# An antibody Fv against a bacterial divalent cation tolerance protein

The target is a divalent cation tolerance protein from bacteria. The site is a mostly helical surface where glutamates lie among small nonpolar side chains.

Target sequence: MNIIVYTTCPNEEVARTISHKVVTERLAACVHRHQAGTSVYEWEGRVEEDSEILLMIKTKEKLYEPLEAAILEAHPYDVPEIIAVSIDNGLAAYLRWIDHLD

Starting design: VH: QVQLVQSGAEVKKPGASVKVSCKASGYTFILFGISWVRQAPGQGLEWMGVIKLFGRTNYAQKLQGRVTMTTDTSTSTAYMELRSLRSDDTAVYYCARSYAKAGDVWGQGTTVTVSS VL: DIQMTQSPSSLSASVGDRVTITCRASEDIRYLLSWYQQKPGKAPKLLIYAASFLHTGVPSRFSGSGSGTDFTLTISSLQPEDFATYYCQQSYSSSTFGQGTKLEIK

The predicted pose of the binder on its target:
């Protein structure tokens, strides 16, 4: 079973480093790094607005836990966004490529 | 080969400081944290702390205020400095590369002896 | 601090035996548990990370299981080279090691 894991980074340096880290550690097949976007959220009674970079990480479901651990080591936030969604369908050859993660 | 090579043994007096180096090779240094672990003679492993990516540190509570962990990315070297040494700081000090929050590659160890 | 208690503190076993070592955390650490082997005079060697993931190059007779507070390291068929001390380590909040389990060959 294949998943997409999303995490948001405060800047390009963190995003680039996490992307290279998780691919180098063979915890992800690939990472697509989005251009900076705007996150809007409530914090301590105020609505806040920050520029952040979304990482779209493609991997196997069974690697979620070590992938999460690797992101936590690198991510500067105390409680970073790290969420997973299942890939219900996809091009078979592409999904097999993701599955070759050791 | 991923390898961590530590500096040589040290003999120190109580009240002094020691700085142990850990030279990394065979991997992209900035992509991994370095943790430090010590082991007193005949005792188990004791976690001292970690220096994470971007230089952020987390130290064992009992060592807070006495320990400093740093890196030099230009030489791929991590350092651990322990100040105000006591006799119960006598131990073998290890560095380890952090992989998914576990130590996957370890240095050979550095013996630090604190005696009056 | 999260306390890690290993059981047993020591054991003797014969080549070919199935060996089980347990590690209990004083609070929920999810999956953030690793197992190490250490031989006298040597640095520790990683066996298992994230509770159940076998580190590269570690023989398949080693396995890890558990989550939350109770964790187990299993050696399915003990070999002479498995004589060592074994440690668990939590990395959920800072980090702590268990006190170690010394495994002796009968």
């Amino acid at each position: 079973m294949n998943i997409i894991v999303y995490t948001t980074c405060p800047n390009e340096e963190v995003a680039r480093t996490i992307s290279h880290k998780v691919v180098t550690e063979r915890l992800a097949a690939c990472v697509h790094r989005h251009q900076a976007g705007t996150s809007v959220y409530e914090w301590e009674g105020r609505v806040e607005e920050d520029s952040e970079i979304l990482l779209m990480i493609k991997t196997k479901e069974k690697l979620y836990e070590p992938l999460e651990a690797a992101i936590l080591e690198a991510h500067p936030y105390d409680v970073p966004e790290i969420i997973a969604v299942s890939i219900d369908n996809g091009l078979a050859a592409y999904l097999r490529w993701i599955d070759h993660l050791d | 080969q991923v390898q961590l090579v530590q500096s040589g043994a040290e003999v120190k007096k109580p009240g002094a400081s020691v700085k142990v180096s850990c030279k990394a090779s065979g991997y992209t240094f900035i992509l991994f944290g370095i943790s430090w672990v010590r082991q007193a003679p005949g005792q188990g492993l004791e976690w001292m702390g970690v220096i994470k990516l971007f230089g952020r540190t987390n130290y064992a509570q009992k060592l807070q205020g006495r320990v400093t962990m740093t890196t030099d990315t230009s030489t791929s070297t991590a350092y651990m400095e322990l100040r105000s040494l006591r006799s119960d700081d006598t131990a073998v000090y290890y560095c380890a590369r952090s992989y998914a929050k576990a130590g996957d590659v370890w240095g050979q160890g550095t013996t630090v002896t604190v005696s009056s | 601090d999260i306390q890690m208690t290993q059981s047993p503190s020591s054991l003797s076993a014969s080549v070919g035996d199935r060996v089980t070592i347990t590690c209990r955390a004083s609070e929920d650490i999810r999956y953030l548990l690793s197992w190490y082997q250490q031989k006298p005079g040597k640095a520790p060697k990683l066996l298992i990370y994230a509770a159940s993931f076998l580190h590269t190059g570690v023989p398949s007779r080693f396995s890890g299981s558990g989550s939350g507070t109770d964790f187990t390291l299993t050696i399915s068929s003990l070999q002479p080279e498995d004589f060592a001390t074994y440690y668990c380590q939590q990395s959920y909040s800072s980090s702590t090691f268990g006190q170690g389990t010394k495994l002796e060959i009968k």

All structures and binding effects described here are computed, not measured. Binder residues carry H: (heavy chain) or L: (light chain), target residues have no prefix, and numbering is sequential along each chain.

1. The first mutant has arginine in place of H:Lys101, which rests against Ala69 and Glu73. Predicted binding is reduced relative to the starting design. Arginine keeps the backbone hydrogen bond to Glu73 but shifts its packing to Leu72, suggesting that positive charge alone does not secure a fit.

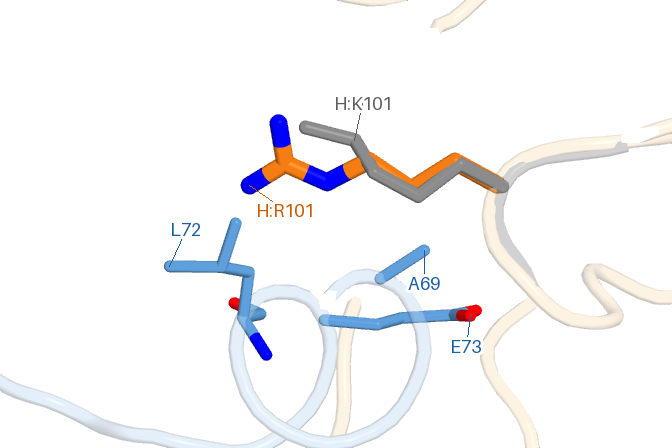
Arginine (new, orange) in place of H:Lys101 (old, gray), with target residues Ala69, Leu72 and Glu73 in blue. Dashes in these pictures mark polar contacts in a single prediction; the description keeps to bonds found in a majority of the models.

2. Phenylalanine in place of H:Leu53 is paired with asparagine in place of H:Tyr99. The leucine touches Ala74, while the tyrosine lies against Glu25 and hydrogen-bonds to its backbone. This mutant is far inferior by the score. No reliable binding arrangement emerges, so contacts cannot show which substitution is responsible.

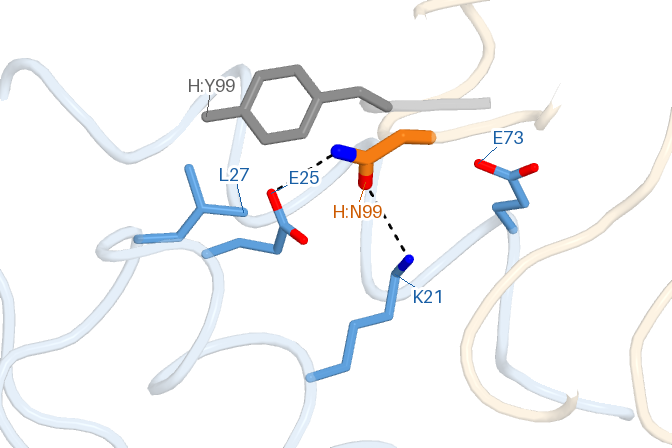
Asparagine in place of H:Tyr99, with Lys21, Glu25, Leu27 and Glu73.

3. Leucine in place of H:Lys101 removes the charge beside Ala69 and Glu73. Predicted binding is essentially unchanged, and the starting design stays. Leucine touches both residues, though the backbone hydrogen bond is lost, so lysine probably contributes mainly through its hydrocarbon stem.

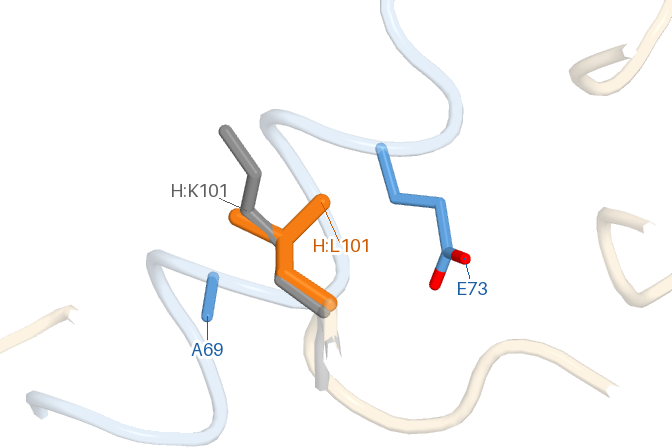
Leucine in place of H:Lys101, with Ala69 and Glu73.

4. Phenylalanine in place of H:Tyr99 removes the hydroxyl from the ring lying against Glu25. Superior by the score, this mutant becomes the best design so far. The ring stays on Glu25 without the hydrogen bond, which may not have repaid the cost of stripping water from the hydroxyl.

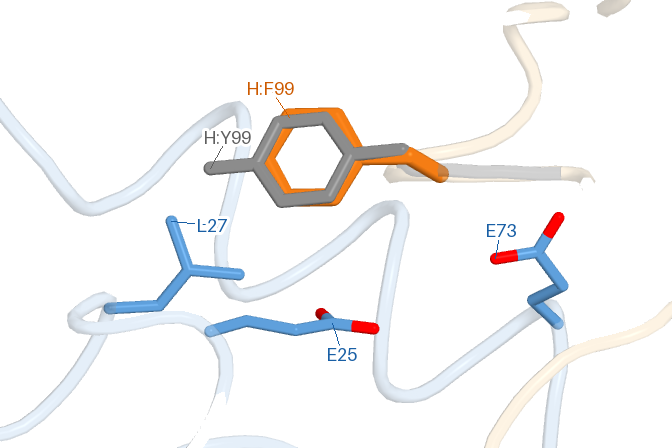
Phenylalanine in place of H:Tyr99, with Glu25, Leu27 and Glu73.

5. Glutamate in place of H:Ser98, a hydrogen-bond partner of Glu73, accompanies leucine in place of H:Lys101, which touches Ala69 and Glu73. Predicted binding is about the same, and neither is kept. Leucine preserves that packing, while glutamate brings a like charge against Glu73. A new bond from the H:Gly33 backbone to Glu73 may offset the repulsion.

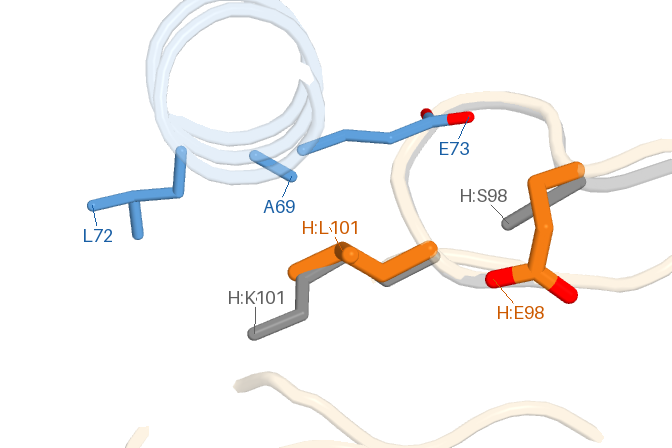
Glutamate in place of H:Ser98 and leucine in place of H:Lys101, with Ala69, Leu72 and Glu73.

6. This mutant carries phenylalanine in place of H:Leu31, which nestles among His20, Lys21 and Thr24. It is inferior by the score. The ring retains His20 and Lys21 but trades Thr24 for Thr17; branched leucine seems to match this helix face better.

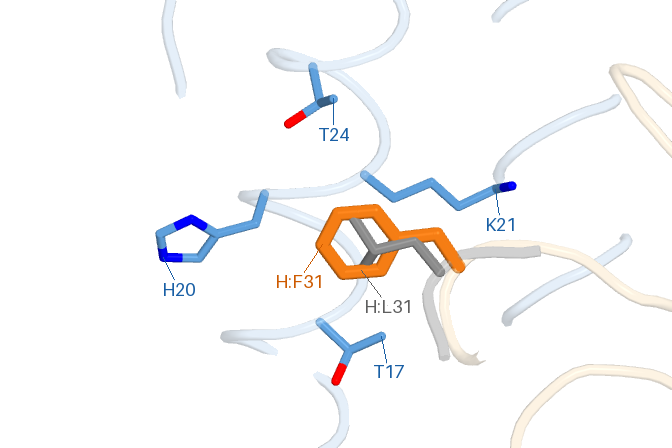
Phenylalanine in place of H:Leu31, with Thr17, His20, Lys21 and Thr24.

7. Methionine in place of H:Phe54 comes with glutamine in place of L:Arg30. The ring covers Glu13, Val14 and Thr17, and the arginine forms a salt bridge with Glu68. Together the substitutions reduce predicted binding. Methionine misses Thr17 and neutral glutamine only grazes Glu68; either loss could account for the result.

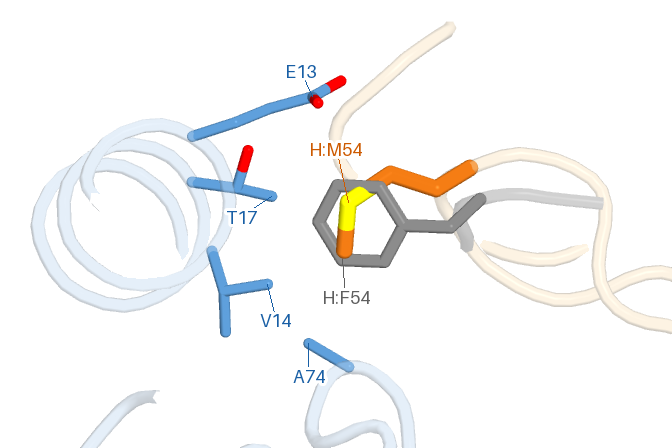
Methionine in place of H:Phe54, with Glu13, Val14, Thr17 and Ala74.

8. Isoleucine in place of H:Phe32 exchanges a ring lying on Glu25 for a branched chain. Predicted binding is greatly reduced. The modelled complex is too uncertain to supply contacts, but hydrophobicity alone is apparently insufficient here.

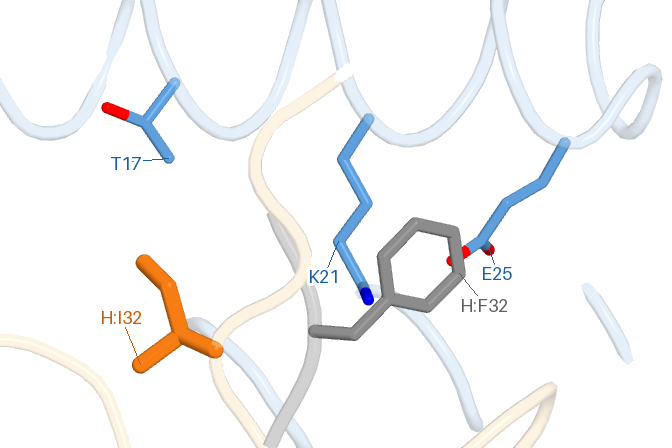
Isoleucine in place of H:Phe32, overlaid on the earlier design's pose, with Thr17, Lys21 and Glu25.

9. Tyrosine in place of H:Leu53 enlarges the side chain meeting Ala74. By the score, the mutant is far inferior. Tyrosine reaches Val14 and hydrogen-bonds to Thr17 and the Glu13 backbone, but H:Phe54 loses Thr17 and H:Leu31 loses Thr24. The ring probably crowds its neighbours, as phenylalanine may in mutant 2.

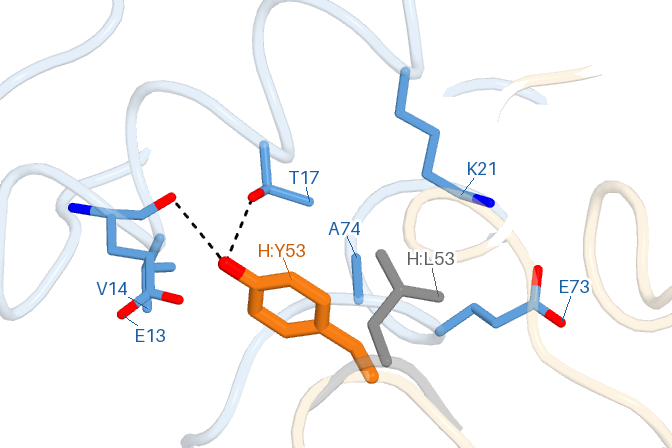
Tyrosine in place of H:Leu53, with Glu13, Val14, Thr17 and Ala74.

10. Tyrosine in place of H:Phe32 adds a hydroxyl to a ring touching Glu25. Predicted binding is improved, and the substitution is carried forward. The ring remains on Glu25, while H:Phe99 gains Leu27 and L:Ala50 loses Pro66. With no new hydrogen bond to the target, the benefit may come from subtle repacking.

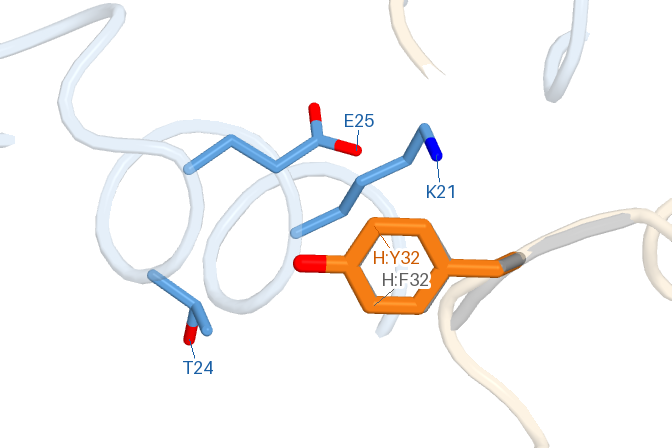
Tyrosine in place of H:Phe32, with Lys21, Thr24 and Glu25.

11. Threonine in place of L:Phe53 shortens a side chain spanning Lys62 and Pro66. The score rates this mutant far inferior to the best design so far. Threonine scarcely reaches Pro66, which H:Ala100 also releases, suggesting that covering this proline matters.

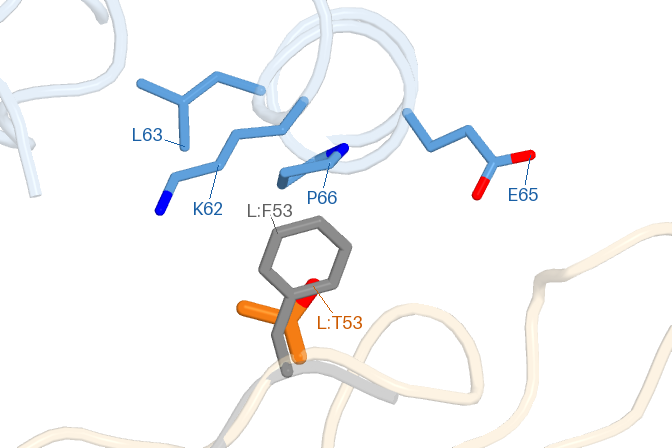
Threonine in place of L:Phe53, with Lys62, Leu63, Glu65 and Pro66.

12. Histidine in place of L:Phe53 offers Lys62 and Pro66 a smaller, polar ring. Predicted binding is practically unchanged, and phenylalanine stays. Histidine lies on Pro66 and hydrogen-bonds to the Lys62 backbone. A flat ring against proline appears to be the useful feature.

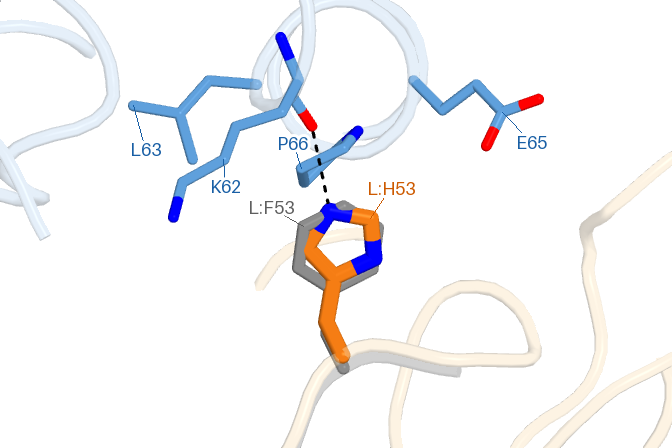
Histidine in place of L:Phe53, with Lys62, Leu63, Glu65 and Pro66.

13. Glutamine in place of H:Leu31 joins arginine in place of H:Phe99. The leucine touches His20, Lys21 and Thr24, and the phenylalanine Glu25 and Leu27. The pair sharply reduces predicted binding. Glutamine holds only Lys21, while arginine forms a salt bridge with Glu25 but leaves Leu27. Lost packing plausibly outweighs the ion pair, though neither substitution is isolated.

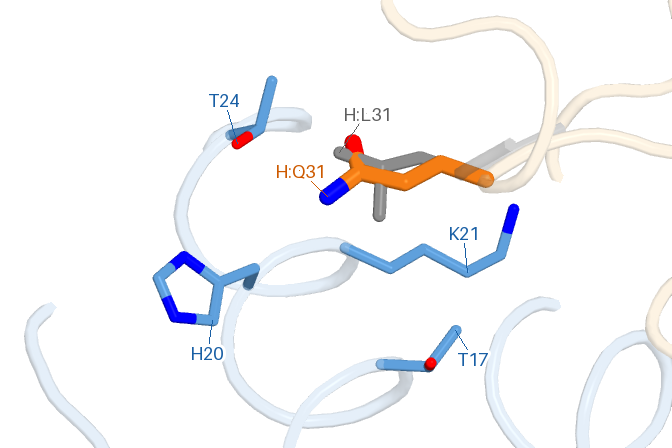
Glutamine in place of H:Leu31, with Thr17, His20, Lys21 and Thr24.

14. Next comes proline in place of H:Ala100, a loop residue touching Pro66. The result is far inferior by the score. Proline meets Ala69 and Ala70 instead, while H:Phe99 loses Leu27 and H:Lys101 loses Ala69. Its constrained backbone probably reshapes the loop.

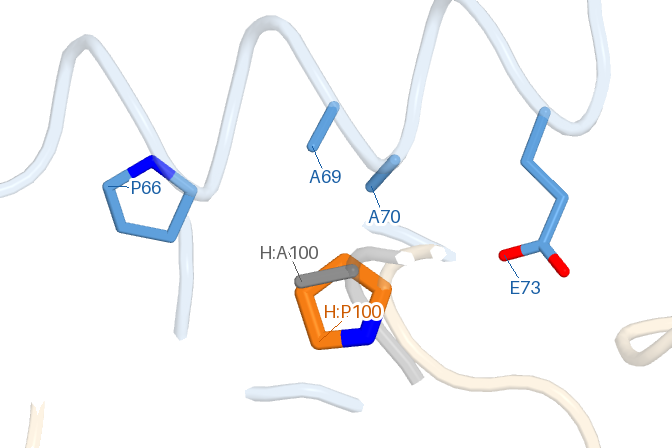
Proline in place of H:Ala100, with Pro66, Ala69, Ala70 and Glu73.

15. Serine in place of H:Gly33, which has no lasting target contact, is combined with leucine in place of H:Ser98, which hydrogen-bonds to Glu73. Predicted binding is improved, and both are kept. Both new side chains press against Glu73, while H:Lys101 gains Leu72 and loses its backbone bond to Glu73. Closer packing may outweigh the lost hydrogen bonds, but only the pair can be credited.

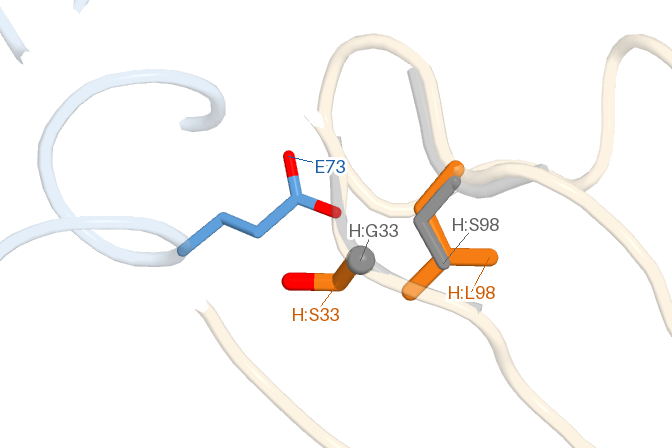
Serine in place of H:Gly33 and leucine in place of H:Ser98, with Glu73.

16. Proline in place of H:Phe54 and alanine in place of L:Arg30 replace the ring over Glu13, Val14 and Thr17 and the salt-bridge partner of Glu68. The mutant is inferior by the score. Neither new residue stays in contact with the target, and H:Leu53 leaves Ala74. As in mutant 7, either substitution may be responsible.

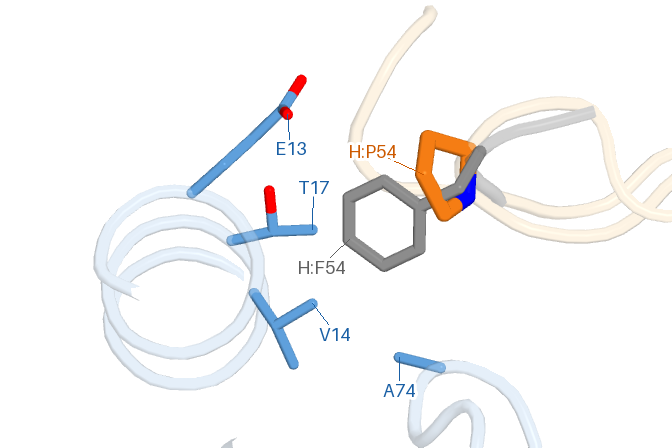
Proline in place of H:Phe54, with Glu13, Val14, Thr17 and Ala74.

The best design overall is mutant 15, carrying H:Tyr32, H:Ser33, H:Leu98 and H:Phe99. It is far superior to the starting design by the score, and its interface is predicted with confidence.

Final design: VH: QVQLVQSGAEVKKPGASVKVSCKASGYTFILYSISWVRQAPGQGLEWMGVIKLFGRTNYAQKLQGRVTMTTDTSTSTAYMELRSLRSDDTAVYYCARLFAKAGDVWGQGTTVTVSS VL: DIQMTQSPSSLSASVGDRVTITCRASEDIRYLLSWYQQKPGKAPKLLIYAASFLHTGVPSRFSGSGSGTDFTLTISSLQPEDFATYYCQQSYSSSTFGQGTKLEIK

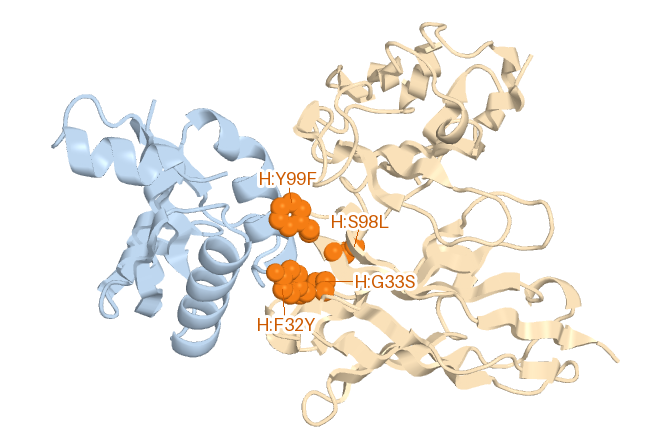
The final complex, with the target pale blue, the binder pale orange and the substituted side chains as orange spheres.

Despite the site's many glutamates, the predictions favor close packing over added charges or hydrogen bonds. They favor the aromatic H:Tyr32 and H:Phe99 at Glu25, H:Ser33 together with H:Leu98 at Glu73, and lysine or leucine at H:101. Leucine is preferred at H:31 and H:53, alanine at H:100, and a flat ring at L:53 over Pro66. H:Phe54 and the salt bridge from L:Arg30 to Glu68, tested only jointly, appear worth keeping. The predictions disfavor bulky rings at H:31 and H:53, losing the rings at H:32 and L:53, proline at H:100 and arginine at H:101.